The binder covered a patch of strands and loops on the bacterial urease accessory protein UreE, where exposed hydrophobic side chains lay beside a group of arginines. The structures and binding changes described here were computational predictions, not observations.

Target sequence: MVIFDHRLETVPDATTWDLPLTAEERGRTRYRFDKPGFPSLFIQLPRGSFLRPGDCLGSPTGETITILAADEPLLHLTSGDRLILLKAAYHLGNRHVPLEVNLDYLRLAPDPVLADMLRGLGVRVAEITAPFFPERGAFHSH

Starting binder, a 67-residue minibinder: DEEEFKEILEEYQNVVDYFKENPNPEAAKGFLERLEAFVEDYKEELKEFGLYEKALEIVKKARELLQ

Computed backbone of the complex, before any changes:
């Protein structure tokens, strides 16, 4: 049983564990992780904290972890017409959908209703498994 | 929720017990500072759940490590 209660300012050469977390899990500040191959891990950071991939945390007992972005199921959105992607991003933002935004693609969590809507807008929708980096909302961070 | 706070306090107590058997004043000082910050940050929730006095007892025990 290990509690990680602080960030490391100096990144060690290696940490005790690498901890893959989904984008949703990285937004939690007080959380117990019971993952296969790990002892029970607790993360307890100041209220309003969030984890970024590459963050390193320490325990009072000397253990360390590196936070990684876990692969997770995603919809990968593309179009030959960039205006179509811009309009898709606008409509998904209006629905408060967590959205990864890049020059040539968007990504979101799987949702069959949204996938159908996006195809109707002319968006090419592919199912992939990849790390997820949604844009952060300033007022809805956990 | 109340159960999450009970679990966290239990883990803080386990850290105090660890330092009693594995003295490390520098690490214990850092731990105490973070424990005190946690209790202050969640003071109202701890009081609401009837856990504030237990949290203060753990802080007192952690301070004793640094005699």

The binder's first helix lay across the target's Met1, Ile3 and Phe42 and reached the loop carrying Pro60 and Thr61. Its second helix also touched Pro60 and ran past Asp5, His6 and Gln44 to Arg47. Binder glutamates paired with the target's Arg30, Arg32 and Arg47.

For the first mutant, F19W with F31M, the predicted outcome was a large loss of affinity. The binder's Phe19 and Phe31, one from each helix, had both rested against the target's Pro60, and aromatic rings suit the flat face of a proline. The mutant could not be placed reliably on the target, so neither change could be singled out.

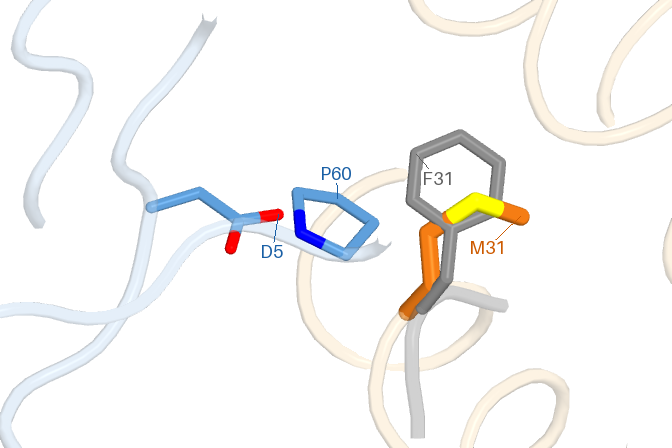
F31M near the target's Asp5 and Pro60, with the old side chain gray, the new one orange and target residues blue. Here and below, any dashes link polar atoms that lie close in one sampled model; a bond that most other predictions lack is treated as absent in the text.

Predicted affinity after I8L and R34H was much reduced. In the starting binder, Ile8 lay against the target's Phe42, while Arg34 leaned on Asp5 and His6 and formed a salt bridge with Asp5. A shorter, mostly neutral histidine would replace that bridge poorly, but the mutant's position was too uncertain to confirm this.

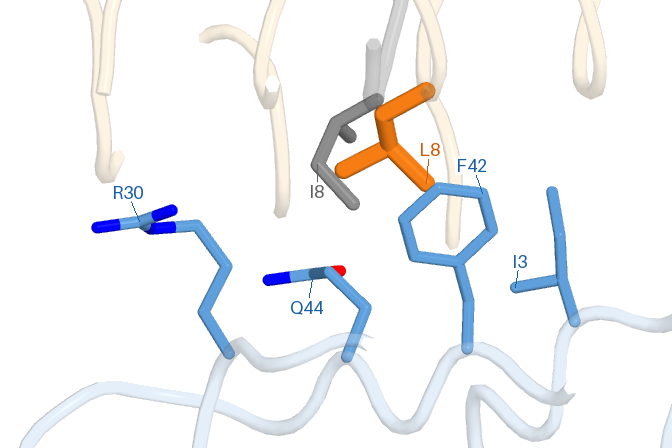
I8L with the target's Ile3, Arg30, Phe42 and Gln44.

The pairing of I8L with Y42E is worth a look, because it was predicted to improve binding. Leu8 kept the contact with the target's Phe42 and also reached Ile3, Arg30 and Gln44. On the second helix, the binder's Tyr42 had lain against Arg30 and Arg47, hydrogen-bonding to the former; Glu42 formed salt bridges with both, plausibly a better match for their charge. This became the working design, and leucine's acceptance here cast suspicion on R34H in the previous mutant.

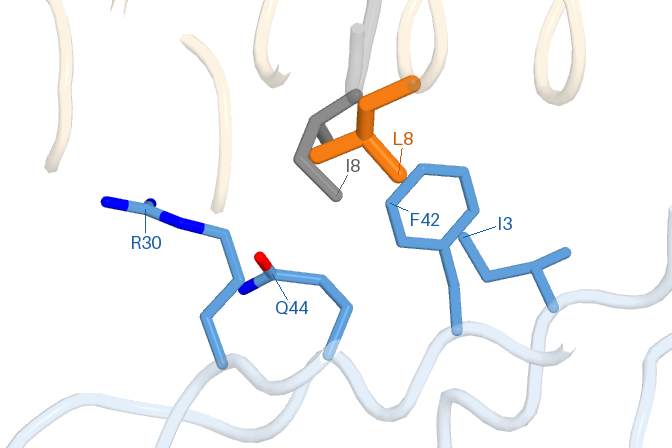
I8L among the target's Ile3, Arg30, Phe42 and Gln44.

For E11A with D41E, the prediction was a gain of affinity. The binder's Glu11 had touched the target's Met1, whereas Ala11 only grazed Met1 and Ile3, though it removed a charge from beside those hydrophobic residues. Binder Asp41 had no lasting contact in the working design, but Glu41, one methylene longer, lay along Arg47 and hydrogen-bonded to its backbone. Either could have helped, and both were carried forward.

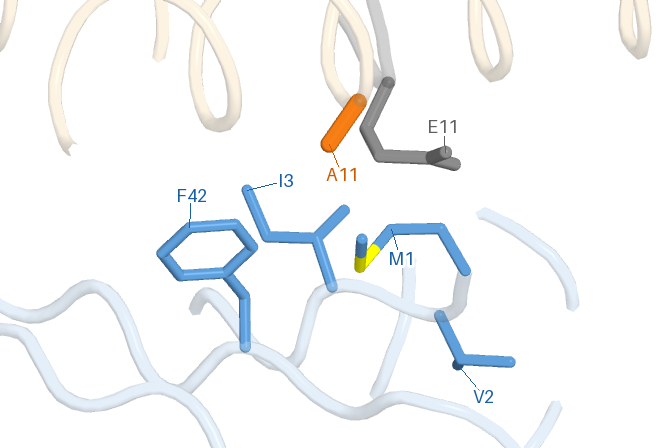
E11A with the target's Met1, Val2, Ile3 and Phe42.

Modelled affinity after E4K and R34N fell sharply. The binder's Glu4 had rested on the target's Arg30 and Phe42, which Lys4 hardly reached. Asn34 hydrogen-bonded to Asp5 but gave up the salt bridge and the His6 contact. The first helix also lost contacts with Arg30 and Arg32 as Ala11 settled closer to the target. Both changes probably worsened the charge match.

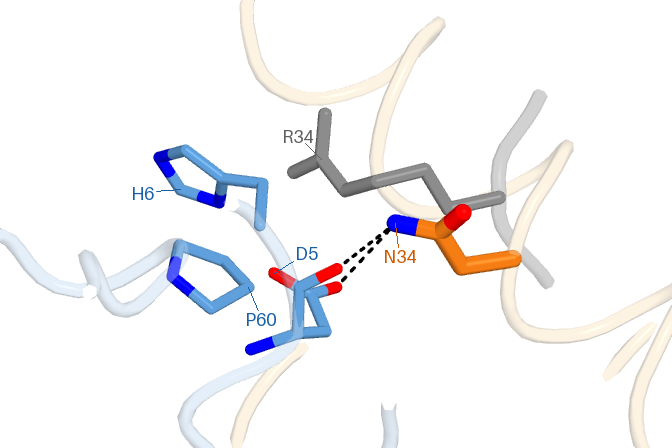
R34N with the target's Asp5, His6 and Pro60.

E4I with E21K deserves a look, because it left predicted binding about the same. The binder's Ile4 held on to the target's Phe42 but not Arg30, and Leu8 slipped off Ile3. Binder position 21 had no stable contact with either side chain. An acid at position 4 thus seemed dispensable, but neither change was kept.

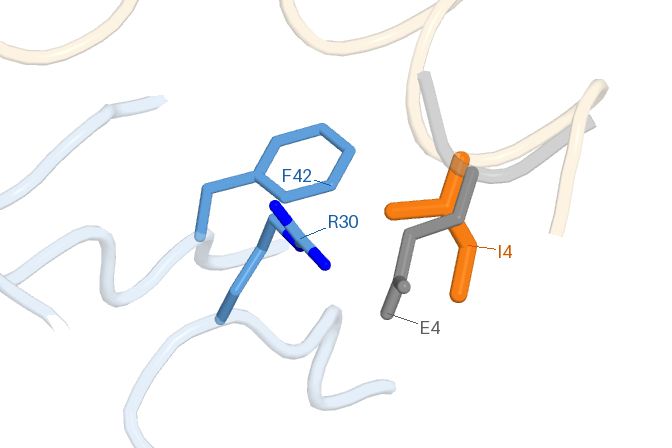
E4I beside the target's Arg30 and Phe42.

For Y18Q with E42K, the computed outcome was a loss of affinity. The binder's Gln18 touched the target's Thr61 as the tyrosine had. Lys42, however, put a positive charge next to Arg30 where glutamate had bridged Arg30 and Arg47. Binder Glu45 also lost its bridge to Arg47, and Glu7 its packing against Arg32. Repulsion was the likelier cause.

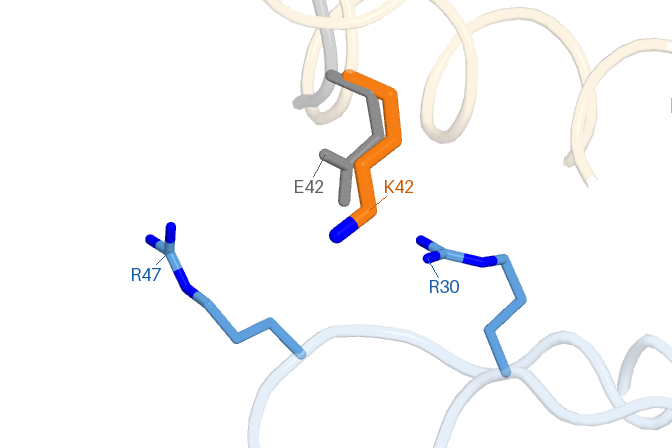
E42K with the target's Arg30 and Arg47.

Predicted affinity after N14Q and K54E was essentially unchanged. The binder's Gln14 brushed the target's Met1, where asparagine had made no consistent contact, and position 54, on the third helix, stayed out of the interface. Binder Arg34 gained a hydrogen bond to His6 without evident benefit, and the working design stood.

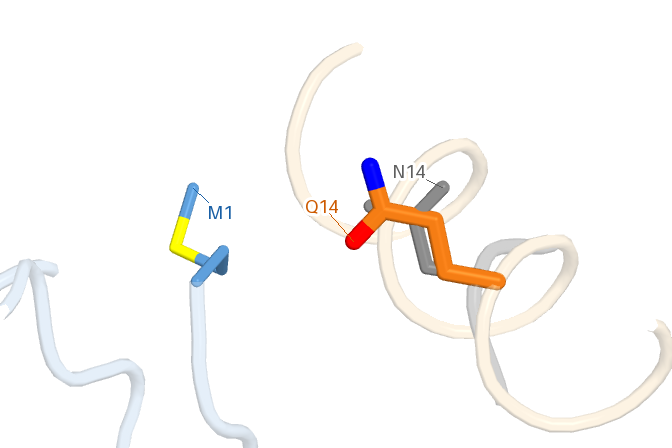
N14Q near the target's Met1.

E4I with Y12N merits a look, because it was predicted to strengthen binding. Replacing the binder's Glu4, which had touched Arg30 and Phe42, Ile4 nestled against the target's Tyr31, Arg32 and Phe42. Binder Asn12 traded tyrosine's packing on Ile3 for a hydrogen bond to Gln44. Nearby, binder Glu10, Ala11 and Phe38 picked up Met1, Ile3 and Arg30 respectively, while Phe5 and Leu8 shed contacts. Since E4I had made little difference alongside E21K, the smaller residue at 12 may have let the helix reseat. Both changes entered the working design.

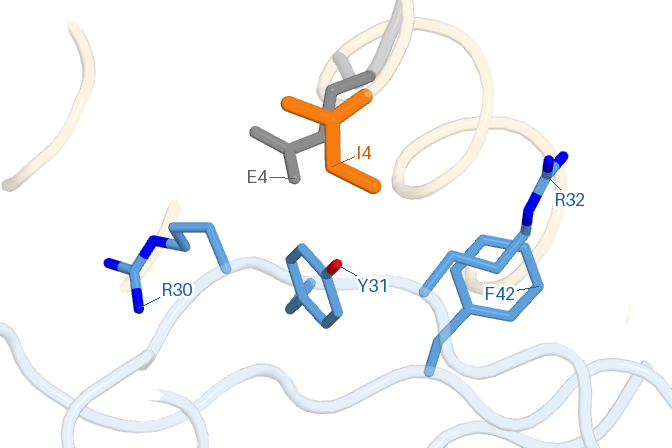
E4I with the target's Arg30, Tyr31, Arg32 and Phe42.

For E7L with Y18W, the prediction was no real change in affinity. The binder's Leu7 lost glutamate's salt bridge to the target's Arg32 but still lay against Arg32 and Phe42, so packing may have sufficed. Trp18 simply took over tyrosine's contact with Thr61. Neither was retained.

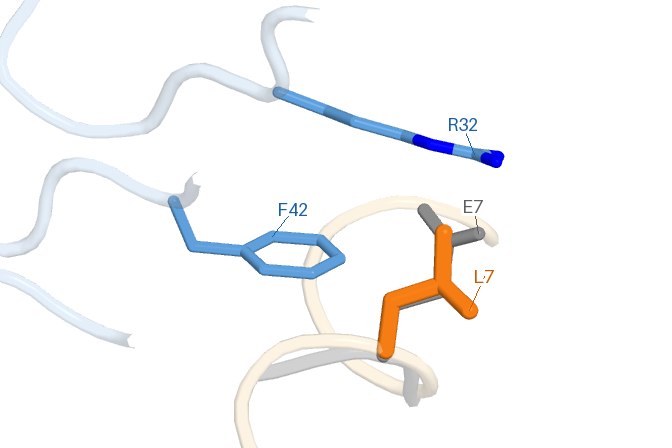
E7L with the target's Arg32 and Phe42.

Computed affinity after F31R and F38Y was greatly reduced. The binder's Phe31 had covered the target's Pro60, and Phe38 had lain against Arg30 and Gln44. Adding a charge and a hydroxyl may have spoiled that close packing, although no dependable binding arrangement emerged to show it.

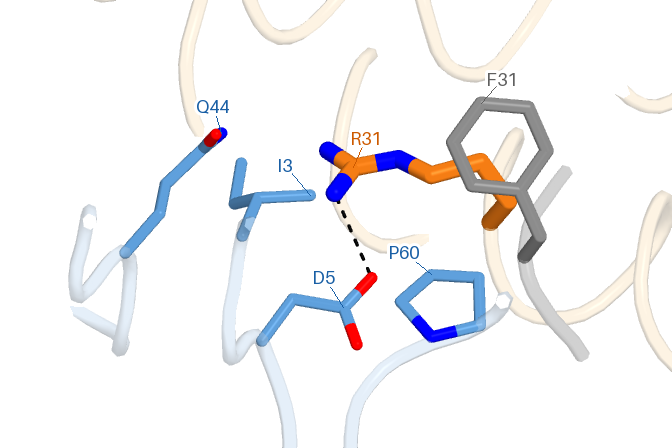
F31R with the target's Ile3, Asp5, Gln44 and Pro60.

L8I with E41R is worth examining, because it was predicted to impair binding severely. The binder's Leu8 had sat against the target's Arg30 and Phe42, whereas the beta-branched Ile8 only skimmed the surface. Binder Glu41 had by now been bridging to Arg30 as well as holding Arg47; Arg41 did neither and rested on Pro46. Binder Ile4 and Phe38 lost contacts too, and a new bridge from Glu45 to Arg30 evidently did not compensate.

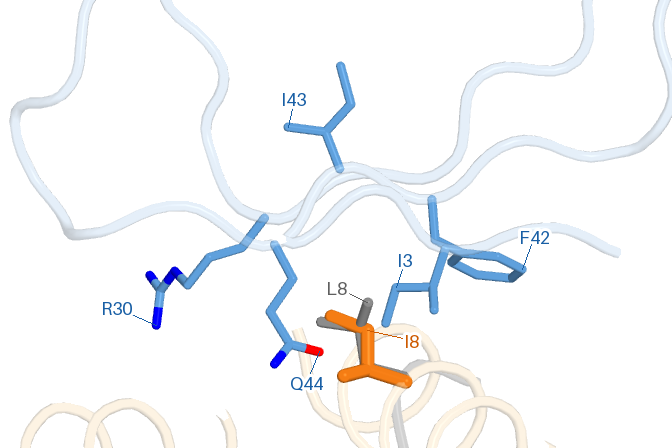
L8I with the target's Ile3, Arg30, Phe42, Ile43 and Gln44.

For E10R with N14E, the modelled outcome was little change in affinity. The binder's Arg10 touched the target's Met1 just as glutamate had. Glu14 went beyond asparagine's glancing contact, lying against Met1 and hydrogen-bonding to its backbone. This edge seemed fairly indifferent to charge, and the changes were not kept.

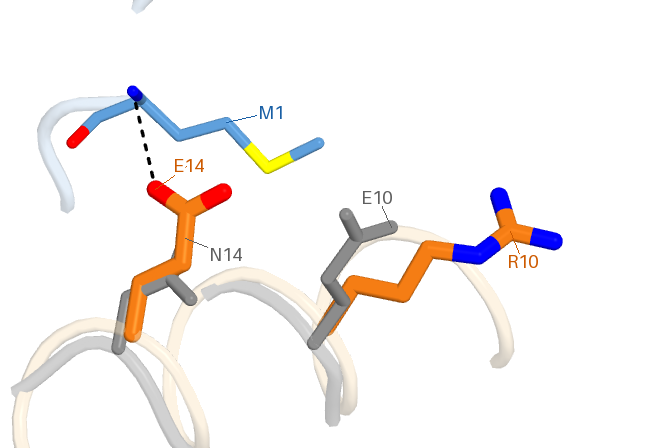
E10R and N14E beside the target's Met1.

Predicted affinity after Y18M and E45F stayed about level. The binder's Met18 preserved the contact with the target's Thr61. Phe45 scarcely met Arg47, with which glutamate had formed a salt bridge, and binder Glu7 lost its packing against Arg32. The bridge was perhaps expendable because binder positions 41 and 42 remained acidic. The working design stayed as it was.

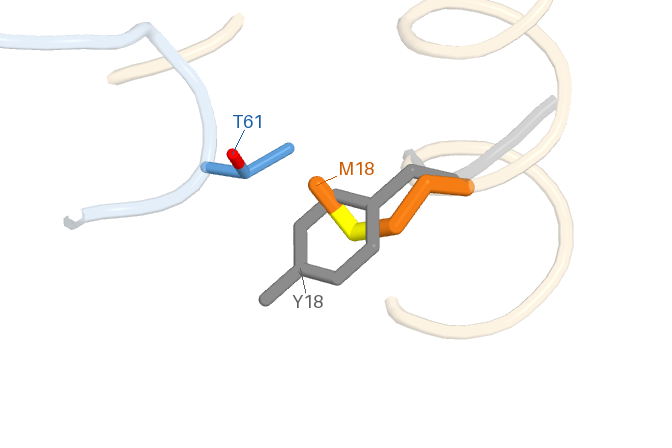
Y18M with the target's Thr61.

R34H with E42R bears a look, because it was predicted to weaken binding. The binder's His34 stayed against the target's Asp5 and His6, but a hydrogen bond to Asp5 replaced the salt bridge. Binder Arg42 hydrogen-bonded to Tyr31, yet forfeited glutamate's bridges to Arg30 and Arg47 and brought like charge close to Arg47. The first helix also exchanged contacts. Either lost pairing could have been responsible.

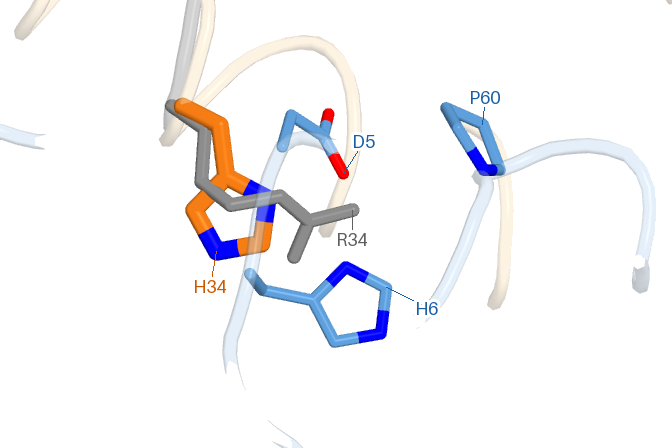
R34H with the target's Asp5, His6 and Pro60.

For E41L with E42I, the predicted outcome was a loss of affinity. The binder's Leu41 lay against the target's Pro46 and Arg47, hydrogen-bonding to Arg47 through its own backbone, while Ile42 made only faint contact with Tyr31 and Arg47. The glutamates' salt bridges vanished, and binder Leu8 and Phe38 left Arg30, although Phe5 and Phe38 found Tyr31. Merely removing the acids, without adding positive charge, appeared costly.

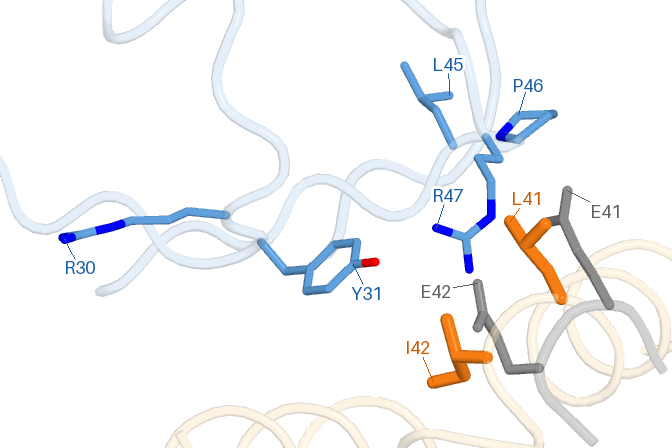
E41L and E42I with the target's Arg30, Tyr31, Leu45, Pro46 and Arg47.

The best design overall carried E4I, I8L, E11A, Y12N, D41E and Y42E. It was predicted to bind far better than the starting binder, with a confidently modelled interface.

Final sequence: DEEIFKELLEANQNVVDYFKENPNPEAAKGFLERLEAFVEEEKEELKEFGLYEKALEIVKKARELLQ

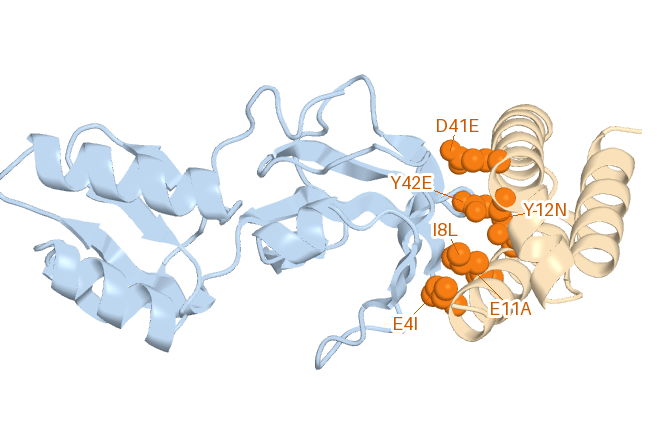
The whole final complex, with the target pale blue, the binder pale orange and side chains that differ from the start as orange spheres.

Although every change came paired with another, the predictions favored a consistent pattern. The target's Arg30 and Arg47 were best met by glutamates at binder positions 41 and 42, and its Asp5 by arginine at 34. Around the target's Phe42, Ile3 and Gln44, the preferred binder combination was aliphatic Ile4 and Leu8, small Ala11 and a short, hydrogen-bonding Asn12. The best design also kept Val15, Phe19 and Phe31 over the target's Pro60, and Phe38 against Arg30 and Gln44. Binder positions 7, 10, 14, 18 and 45 looked more forgiving. The predictions argued against positive charge at binder positions 4, 41 or 42, stripping out the acid pair, shortening Arg34, or disturbing the phenylalanines around the target's Pro60.